# Mutating a minibinder against a HicB family protein

The target is a HicB family protein from Gammaproteobacteria.

Target sequence: MQNTMTYKGYHGSVEISPEDNILFGQVLFISPLINYEAETAKGLEQAFQEAINAYLADCAQQDIQPEKPCKGSLNVRLGHDLHLAASIAAFQASTSTNEFIKRAVQKSVGL

Starting minibinder: SNFYFRFDGINYSGLLPLMIELRLRFMRESEEVDEERFNRRLKELLREYYERNGIEGYSEERWEKFRRAARRFFRKYEDLLRELARAQ

All structures and binding changes described here are computational predictions, not laboratory measurements.

## Step 1: K65A/K76Q

Both lysines sit on the binder's third helix, where Lys65 grazes target Glu37 and Lys76 hydrogen-bonds to target Gln26. Predicted binding is improved, and both mutations are carried forward. Ala65 remains marginal and Gln76 keeps the hydrogen bond, while binder Arg71 loses its packing against target Glu19 but retains the salt bridge. These contacts do not explain the gain.

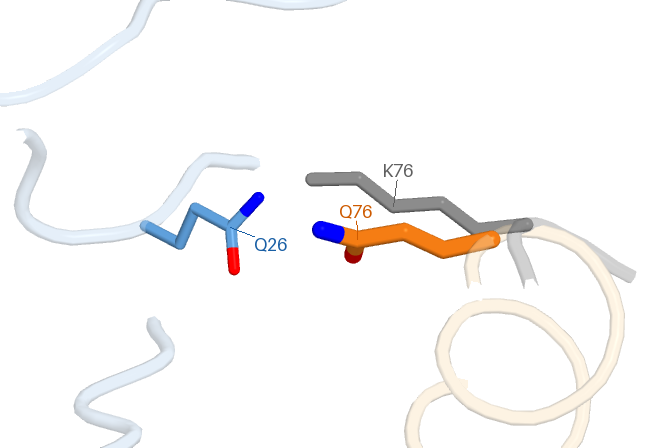
K76Q beside target Gln26, with the old side chain in gray, the new one in orange and the target in blue. Dashes in these pictures mark polar contacts in a single prediction; some don't hold up in repeat predictions, and the text doesn't count them.

## Step 2: R71Y/R72Y

These helix 3 arginines face an acidic patch on the target: Arg71 pairs with its Glu19 and Asp20, and Arg72 with its Asp20 and Glu37, while also resting on its Phe24. The tyrosines bring a large predicted loss and are dropped. The binder can no longer be placed with confidence, probably because bulky, neutral rings cannot replace the salt bridges.

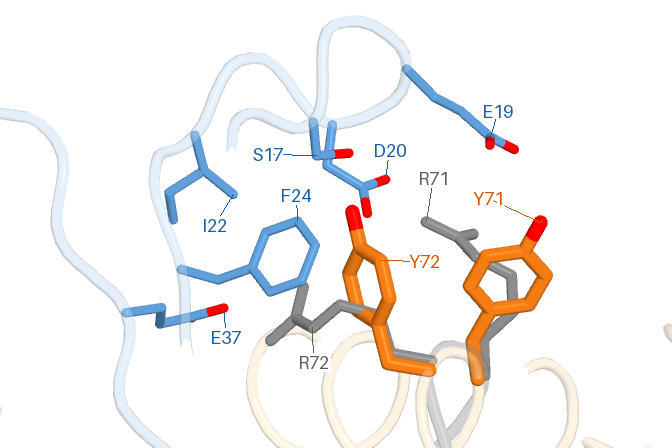
R71Y/R72Y laid onto the earlier pose, near target Glu19, Asp20, Phe24 and Glu37.

## Step 3: Y4K

Binder Tyr4, in the loop before the first strand, nestles among target Pro32, Ile34, Tyr55 and Asp58. It hydrogen-bonds to that aspartate and, backbone to backbone, to target Leu33. With lysine, predicted binding is reduced, so tyrosine stays. Lys4 keeps only the backbone bond, and binder Arg6 moves from target Ala54 to Ile34 and Tyr55. A flexible, charged chain seems a poor match for this largely hydrophobic site.

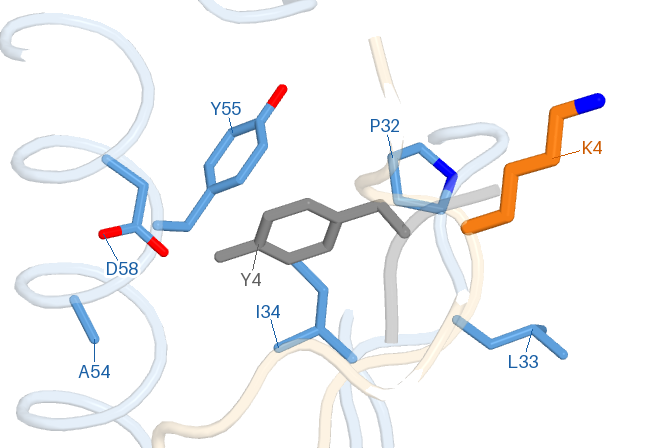
Y4K among target Pro32, Leu33, Ile34, Tyr55 and Asp58.

## Step 4: F7L/R72L

Phe7, on the binder's first strand, lies along target Asn35, Tyr36 and Glu37, while binder Arg72 engages target Asp20, Glu37 and Phe24. The result is a predicted loss, and neither leucine is kept.

The binder shifts. Leu7 reaches only target Asn35, and Leu72 settles against target Glu15, Phe24, Gly25 and Gln26. Binder Arg6 loses its backbone bond to target Asn35, and binder Asp8 and Glu64 approach target Glu37 and Asp20, respectively. The new packing apparently cannot offset lost polar contacts and like charges brought together.

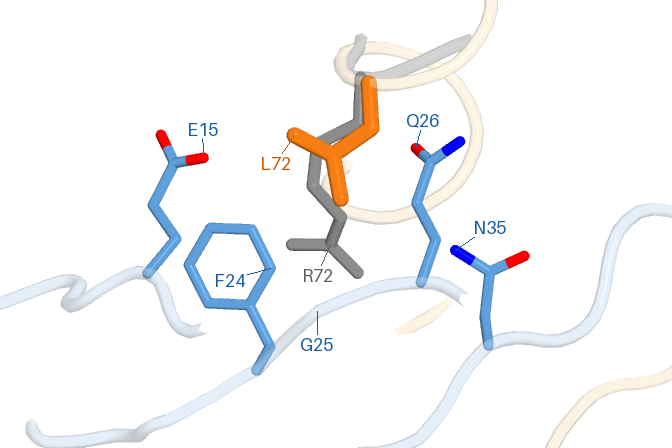
R72L near target Glu15, Phe24, Gly25 and Gln26, with the old binder laid onto the new pose.

## Step 5: Y4L

Leucine offers an aliphatic side chain where binder Tyr4 meets target Pro32, Ile34, Tyr55 and Asp58. Predicted binding is reduced relative to the best design so far, which stands. Leu4 holds on to target Pro32, Tyr55 and the Leu33 backbone, but misses Ile34 and Asp58. Hydrophobicity alone seems insufficient without tyrosine's reach and hydroxyl.

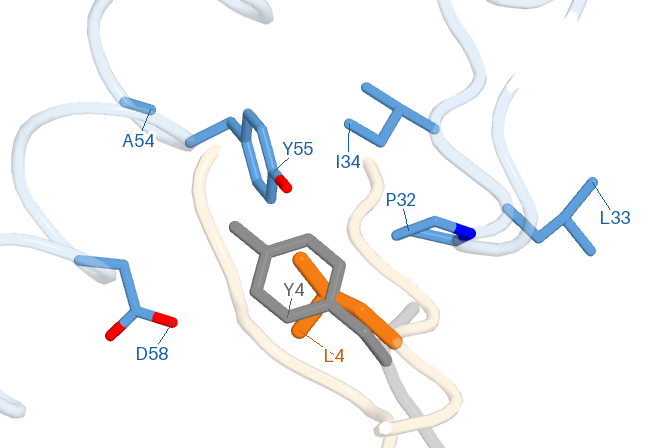
Y4L with target Pro32, Ile34, Tyr55 and Asp58.

## Step 6: A65N

Binder Ala65, on helix 3, makes only glancing contact with target Glu37. Asparagine causes a large predicted loss, and alanine is retained. No reliable arrangement of the complex emerges. Asparagine is a poorer helix former and might unsettle the helix carrying the arginines, but the contacts do not account for so large an effect.

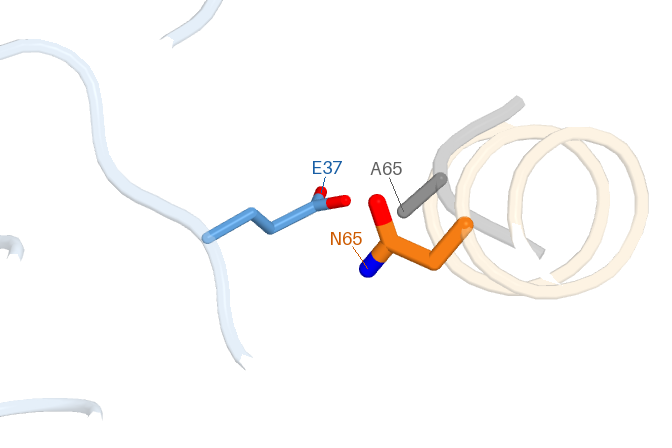
A65N next to target Glu37.

## Step 7: R6Q

In strand 1, binder Arg6 pairs its backbone with target Leu33 and Asn35, leans on target Ala54 and forms a salt bridge with target Asp58. Glutamine gives a predicted gain and joins the best design so far.

The salt bridge goes, but Gln6 preserves the backbone pairing, fits against target Ala51 and hydrogen-bonds to that residue's backbone. Binder Asp8 now bonds to the backbones of target Asn35 and Glu37, and binder Phe3 meets target Leu33. The shorter side chain probably lets the two strands pair over a longer stretch.

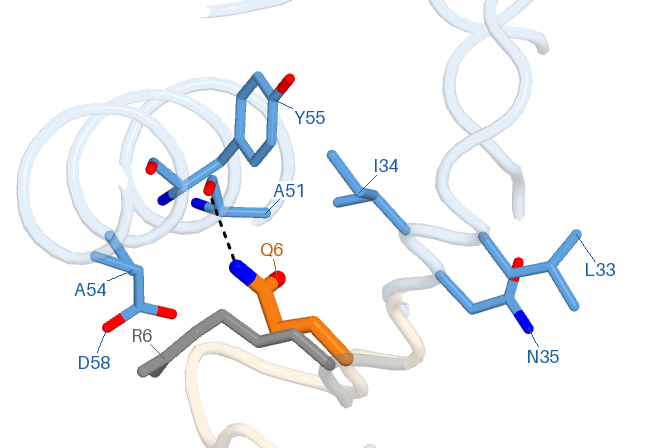
R6Q among target Leu33, Asn35, Ala51, Ala54 and Asp58.

## Step 8: Y4E/G9P

Two binder loop residues change: Tyr4, which fills the site between target Pro32 and Asp58, and Gly9, which brushes target Ala54. Predicted binding is sharply reduced, and the pair is discarded. The binder's position becomes uncertain. Glutamate could repel target Asp58, and proline could distort the backbone just beyond the paired strand; either might be responsible.

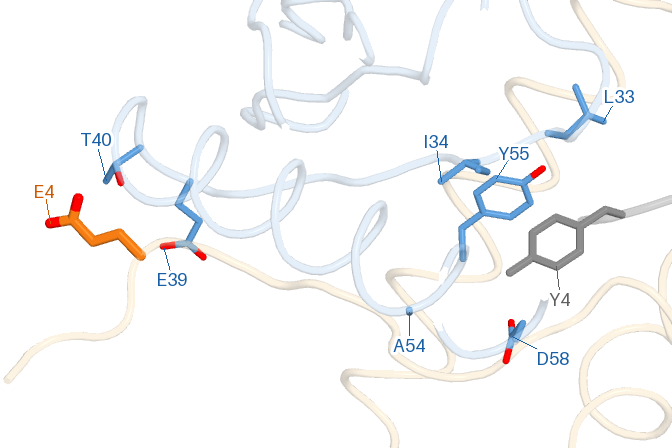
Y4E superposed on the earlier pose, near target Leu33, Ile34, Tyr55 and Asp58.

## Step 9: Q76K

Binder Gln76 by now only skims target Gln26, and this mutation restores the starting lysine. Predicted binding is unchanged, so glutamine remains. Lys76 recovers the hydrogen bond to Gln26, which appears to be worth little. That hints that K65A mattered more in step 1, although the background has since changed.

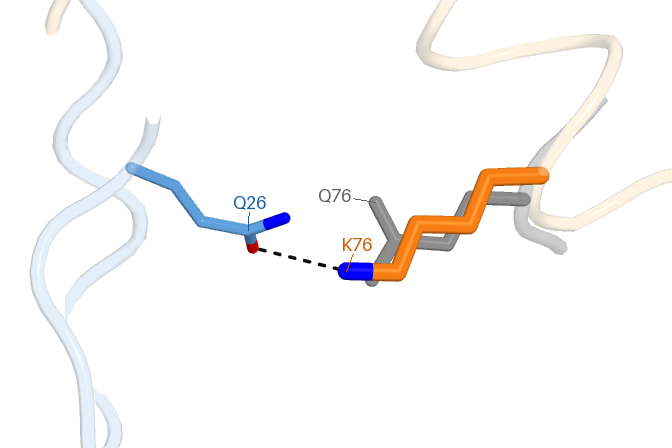
Q76K beside target Gln26.

## Step 10: F3M

Phe3, in the binder's N-terminal loop, rests against target Leu33. Methionine makes no appreciable difference to predicted binding and is not adopted at this step. Met3 covers the same leucine, suggesting that this contact does not need an aromatic ring.

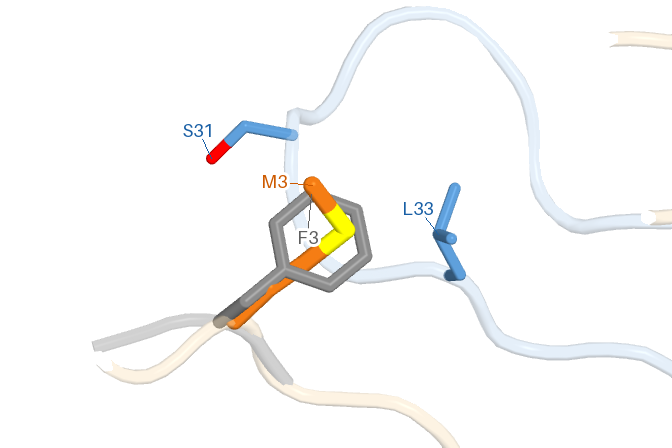
F3M with target Ser31 and Leu33.

## Step 11: R71K

From helix 3, binder Arg71 forms salt bridges with target Glu19 and Asp20. Predicted binding holds steady with lysine, and the best design so far keeps its arginine. Lys71 pairs with the same acids, so positive charge probably matters more here than the shape of the group carrying it.

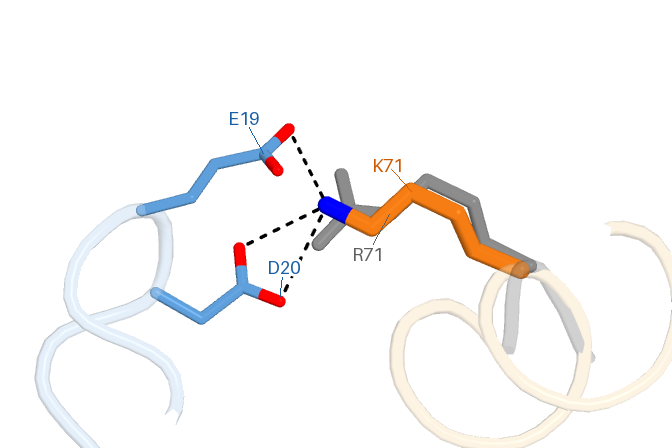
R71K facing target Glu19 and Asp20.

## Step 12: Q6R/A65R

Binder Gln6 contacts target Ala51 from within the paired strand, while binder Ala65 sits at the fringe of target Glu37. The arginines produce a predicted loss and are set aside. Arg6 regains target Ala54 and Asp58, but the contacts that binder Phe3 and Asp8 acquired in step 7 disappear. Arg65 forms no salt bridge. This fits the idea that longer strand pairing outweighs the Asp58 salt bridge, though A65R may share the blame.

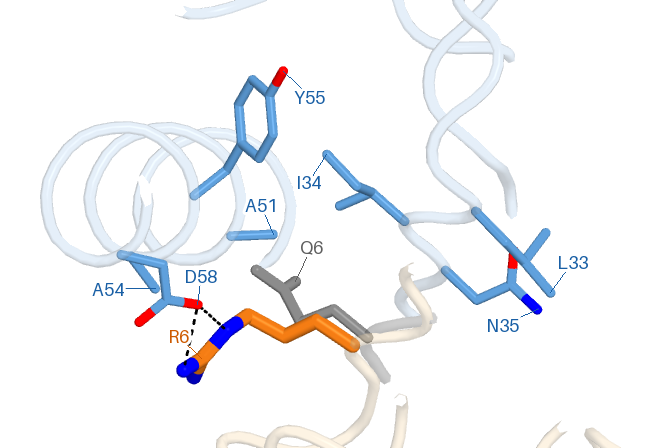
Q6R among target Leu33, Asn35, Ala51, Ala54 and Asp58.

## Step 13: F7M/G9V

Binder Phe7 covers target Asn35 through Glu37, and binder Gly9 scarcely reaches target Ala54. The predicted loss is large, and both original residues stay. Val9 does pack against Ala54, but Met7 finds no stable partner. Binder Gln6 lets go of target Ala51, and binder Asp8 loses its backbone bond to target Asn35. Removing the ring, adding a branched side chain in the loop, or both may pry the strand away.

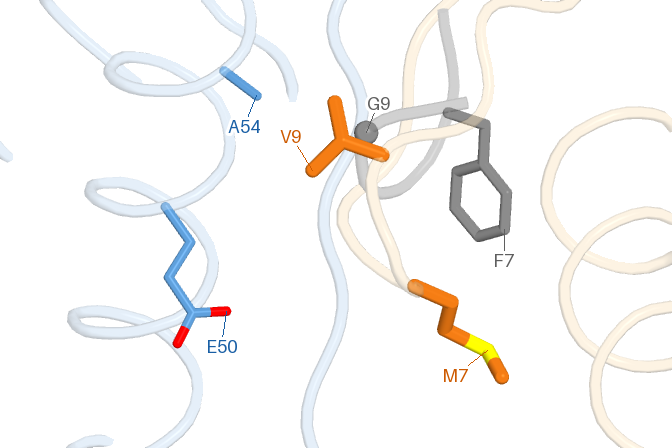
F7M/G9V near target Glu50 and Ala54, with the old binder laid onto the new pose.

## Step 14: R68H/R75N

On helix 3, binder Arg68 lies against target Asp20 and pairs with target Glu37, while binder Arg75 pairs with target Glu19. Predicted binding is greatly reduced, so neither mutation is kept. The complex has no well-defined pose. As in step 2, the likely cause is lost charge opposite the acidic patch: both replacements are shorter, asparagine is neutral, and histidine is mostly so.

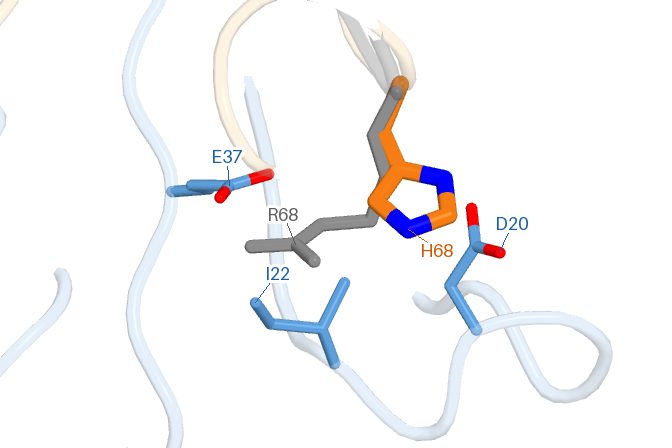
R68H laid onto the earlier pose, beside target Asp20, Ile22 and Glu37.

## Step 15: Y4M/N11G

Binder loop residues Tyr4 and Asn11 both hydrogen-bond to target Asp58, and the tyrosine also contacts target Pro32, Ile34 and Tyr55. A large predicted loss follows, leaving the best design so far in place. Met4 keeps much the same contacts as leucine did, and Gly11 makes no lasting contact, so both bonds to Asp58 vanish. Binder Asp8 also loses its backbone pairing with target Asn35. Losing these polar anchors, perhaps with extra flexibility from glycine, plausibly loosens the whole segment.

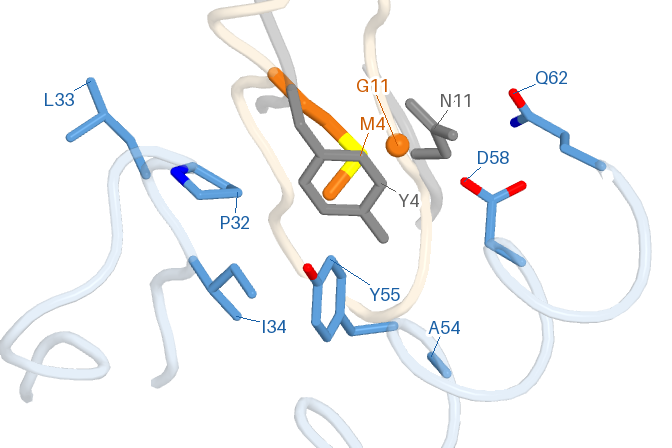
Y4M/N11G with target Pro32, Ile34, Tyr55, Asp58 and Gln62.

## Step 16: A69L

Binder Ala69 lies among the helix 3 arginines without any consistent target contact. Leucine improves predicted binding and is carried forward. It reaches target Asn35, although binder Phe3 and Phe73 lose their packing against target Leu33. Leucine suits a helix and probably fills space that alanine leaves empty beside the target strand.

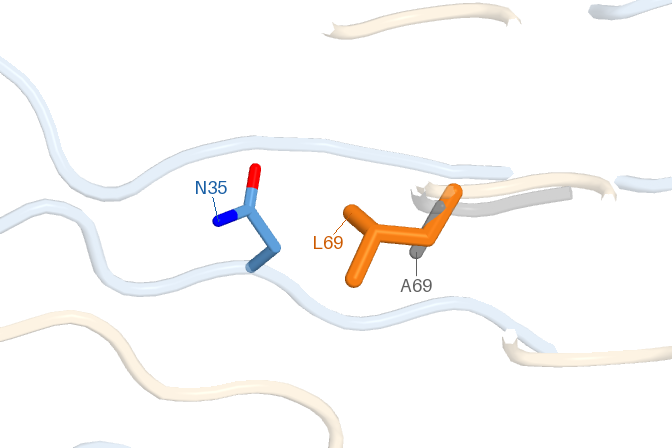
A69L next to target Asn35.

## Step 17: F3M/Y77N

Binder Phe3 now has no stable hold on the target, and Tyr77, on the binder's third helix, just grazes target Leu33. Together the mutations yield a predicted gain, and both are kept. Met3 restores packing against Leu33, while Asn77 makes no persistent contact. Flexible methionine may reach where phenylalanine no longer does, but F3M alone was neutral in the earlier background, so the gain cannot be assigned to either mutation.

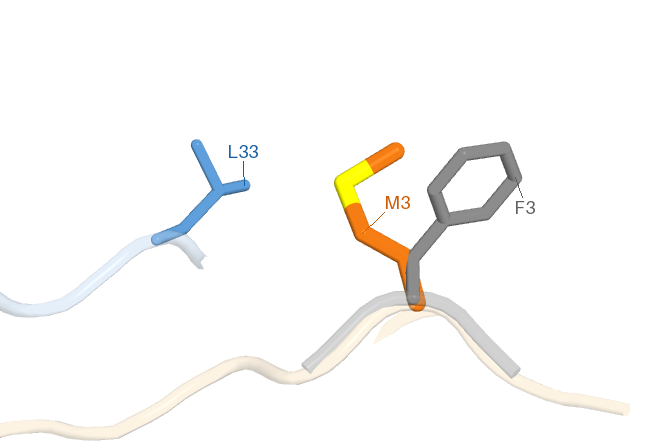
F3M beside target Leu33.

## Step 18: R72V

In the best design so far, binder Arg72 lies against target Phe24 and forms a salt bridge with target Glu37. Valine reduces predicted binding and is not retained. Val72 still contacts Phe24, which points to the missing salt bridge as the cost. Valine's weaker preference for helices may add to it.

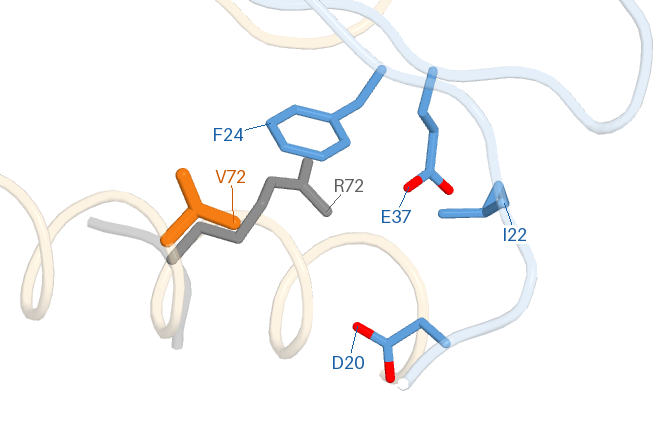
R72V among target Asp20, Ile22, Phe24 and Glu37.

## Step 19: Q6N/R72I

Binder Gln6 both packs against and hydrogen-bonds to target Ala51, while binder Arg72 spans target Phe24 and Glu37. This pair gives a predicted loss and is dropped. Asn6, one methylene shorter, preserves the hydrogen bonds but not the packing. Ile72 preserves the packing but not the salt bridge. Each seems to do only part of its predecessor's job, though their effects cannot be separated.

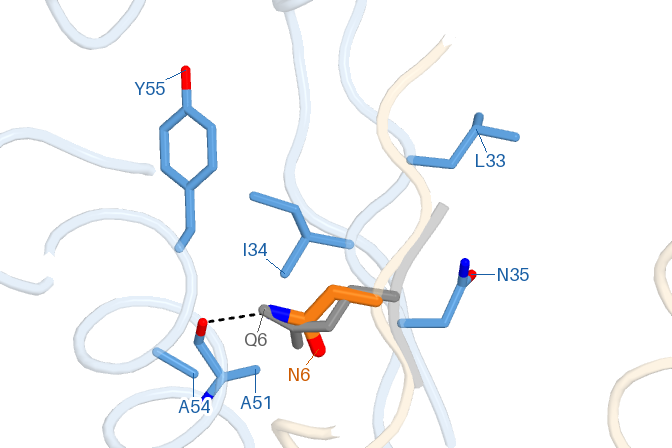
Q6N with target Leu33, Asn35 and Ala51.

## The final design

The best design overall comes from step 17 and carries F3M/R6Q/K65A/A69L/K76Q/Y77N. Its predicted binding is greatly improved over the start, and its interface is modelled with confidence.

Final sequence: SNMYFQFDGINYSGLLPLMIELRLRFMRESEEVDEERFNRRLKELLREYYERNGIEGYSEERWEAFRRLARRFFRQNEDLLRELARAQ

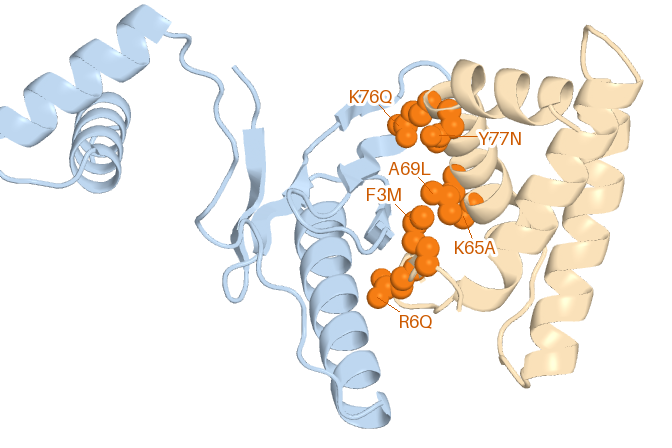
The final complex, with the target in pale blue, the binder in pale orange and side chains that differ from the start as orange spheres.

## What this target wants from a binder

The predictions favor a binder strand that pairs with the backbone of target Leu33 and Asn35, using binder positions 4, 6 and 8. Along that stretch, position 4 does best with tyrosine, which combines broad packing with a hydrogen bond to target Asp58, also a partner of binder Asn11. Position 6 favors glutamine, which reaches target Ala51 and accompanies longer strand pairing. Binder Phe7 covers the target strand more fully than leucine or methionine does.

They also favor a positively charged helix face, with binder positions 68, 71, 72 and 75 opposite target Glu19, Asp20 and Glu37. Lysine serves as well as arginine at 71. On the same helix, leucine at 69 adds packing and alanine is the best-supported choice at 65. Binder positions 3 and 76 are more forgiving.

The changes to avoid, by these predictions, are trading the helix's salt bridges for neutral side chains, replacing binder Tyr4, and placing asparagine at 65. Binder Phe7, Gly9 and Asn11 are safest left alone, although each was changed only alongside another mutation. A new contact seems a poor bargain whenever it costs backbone pairing.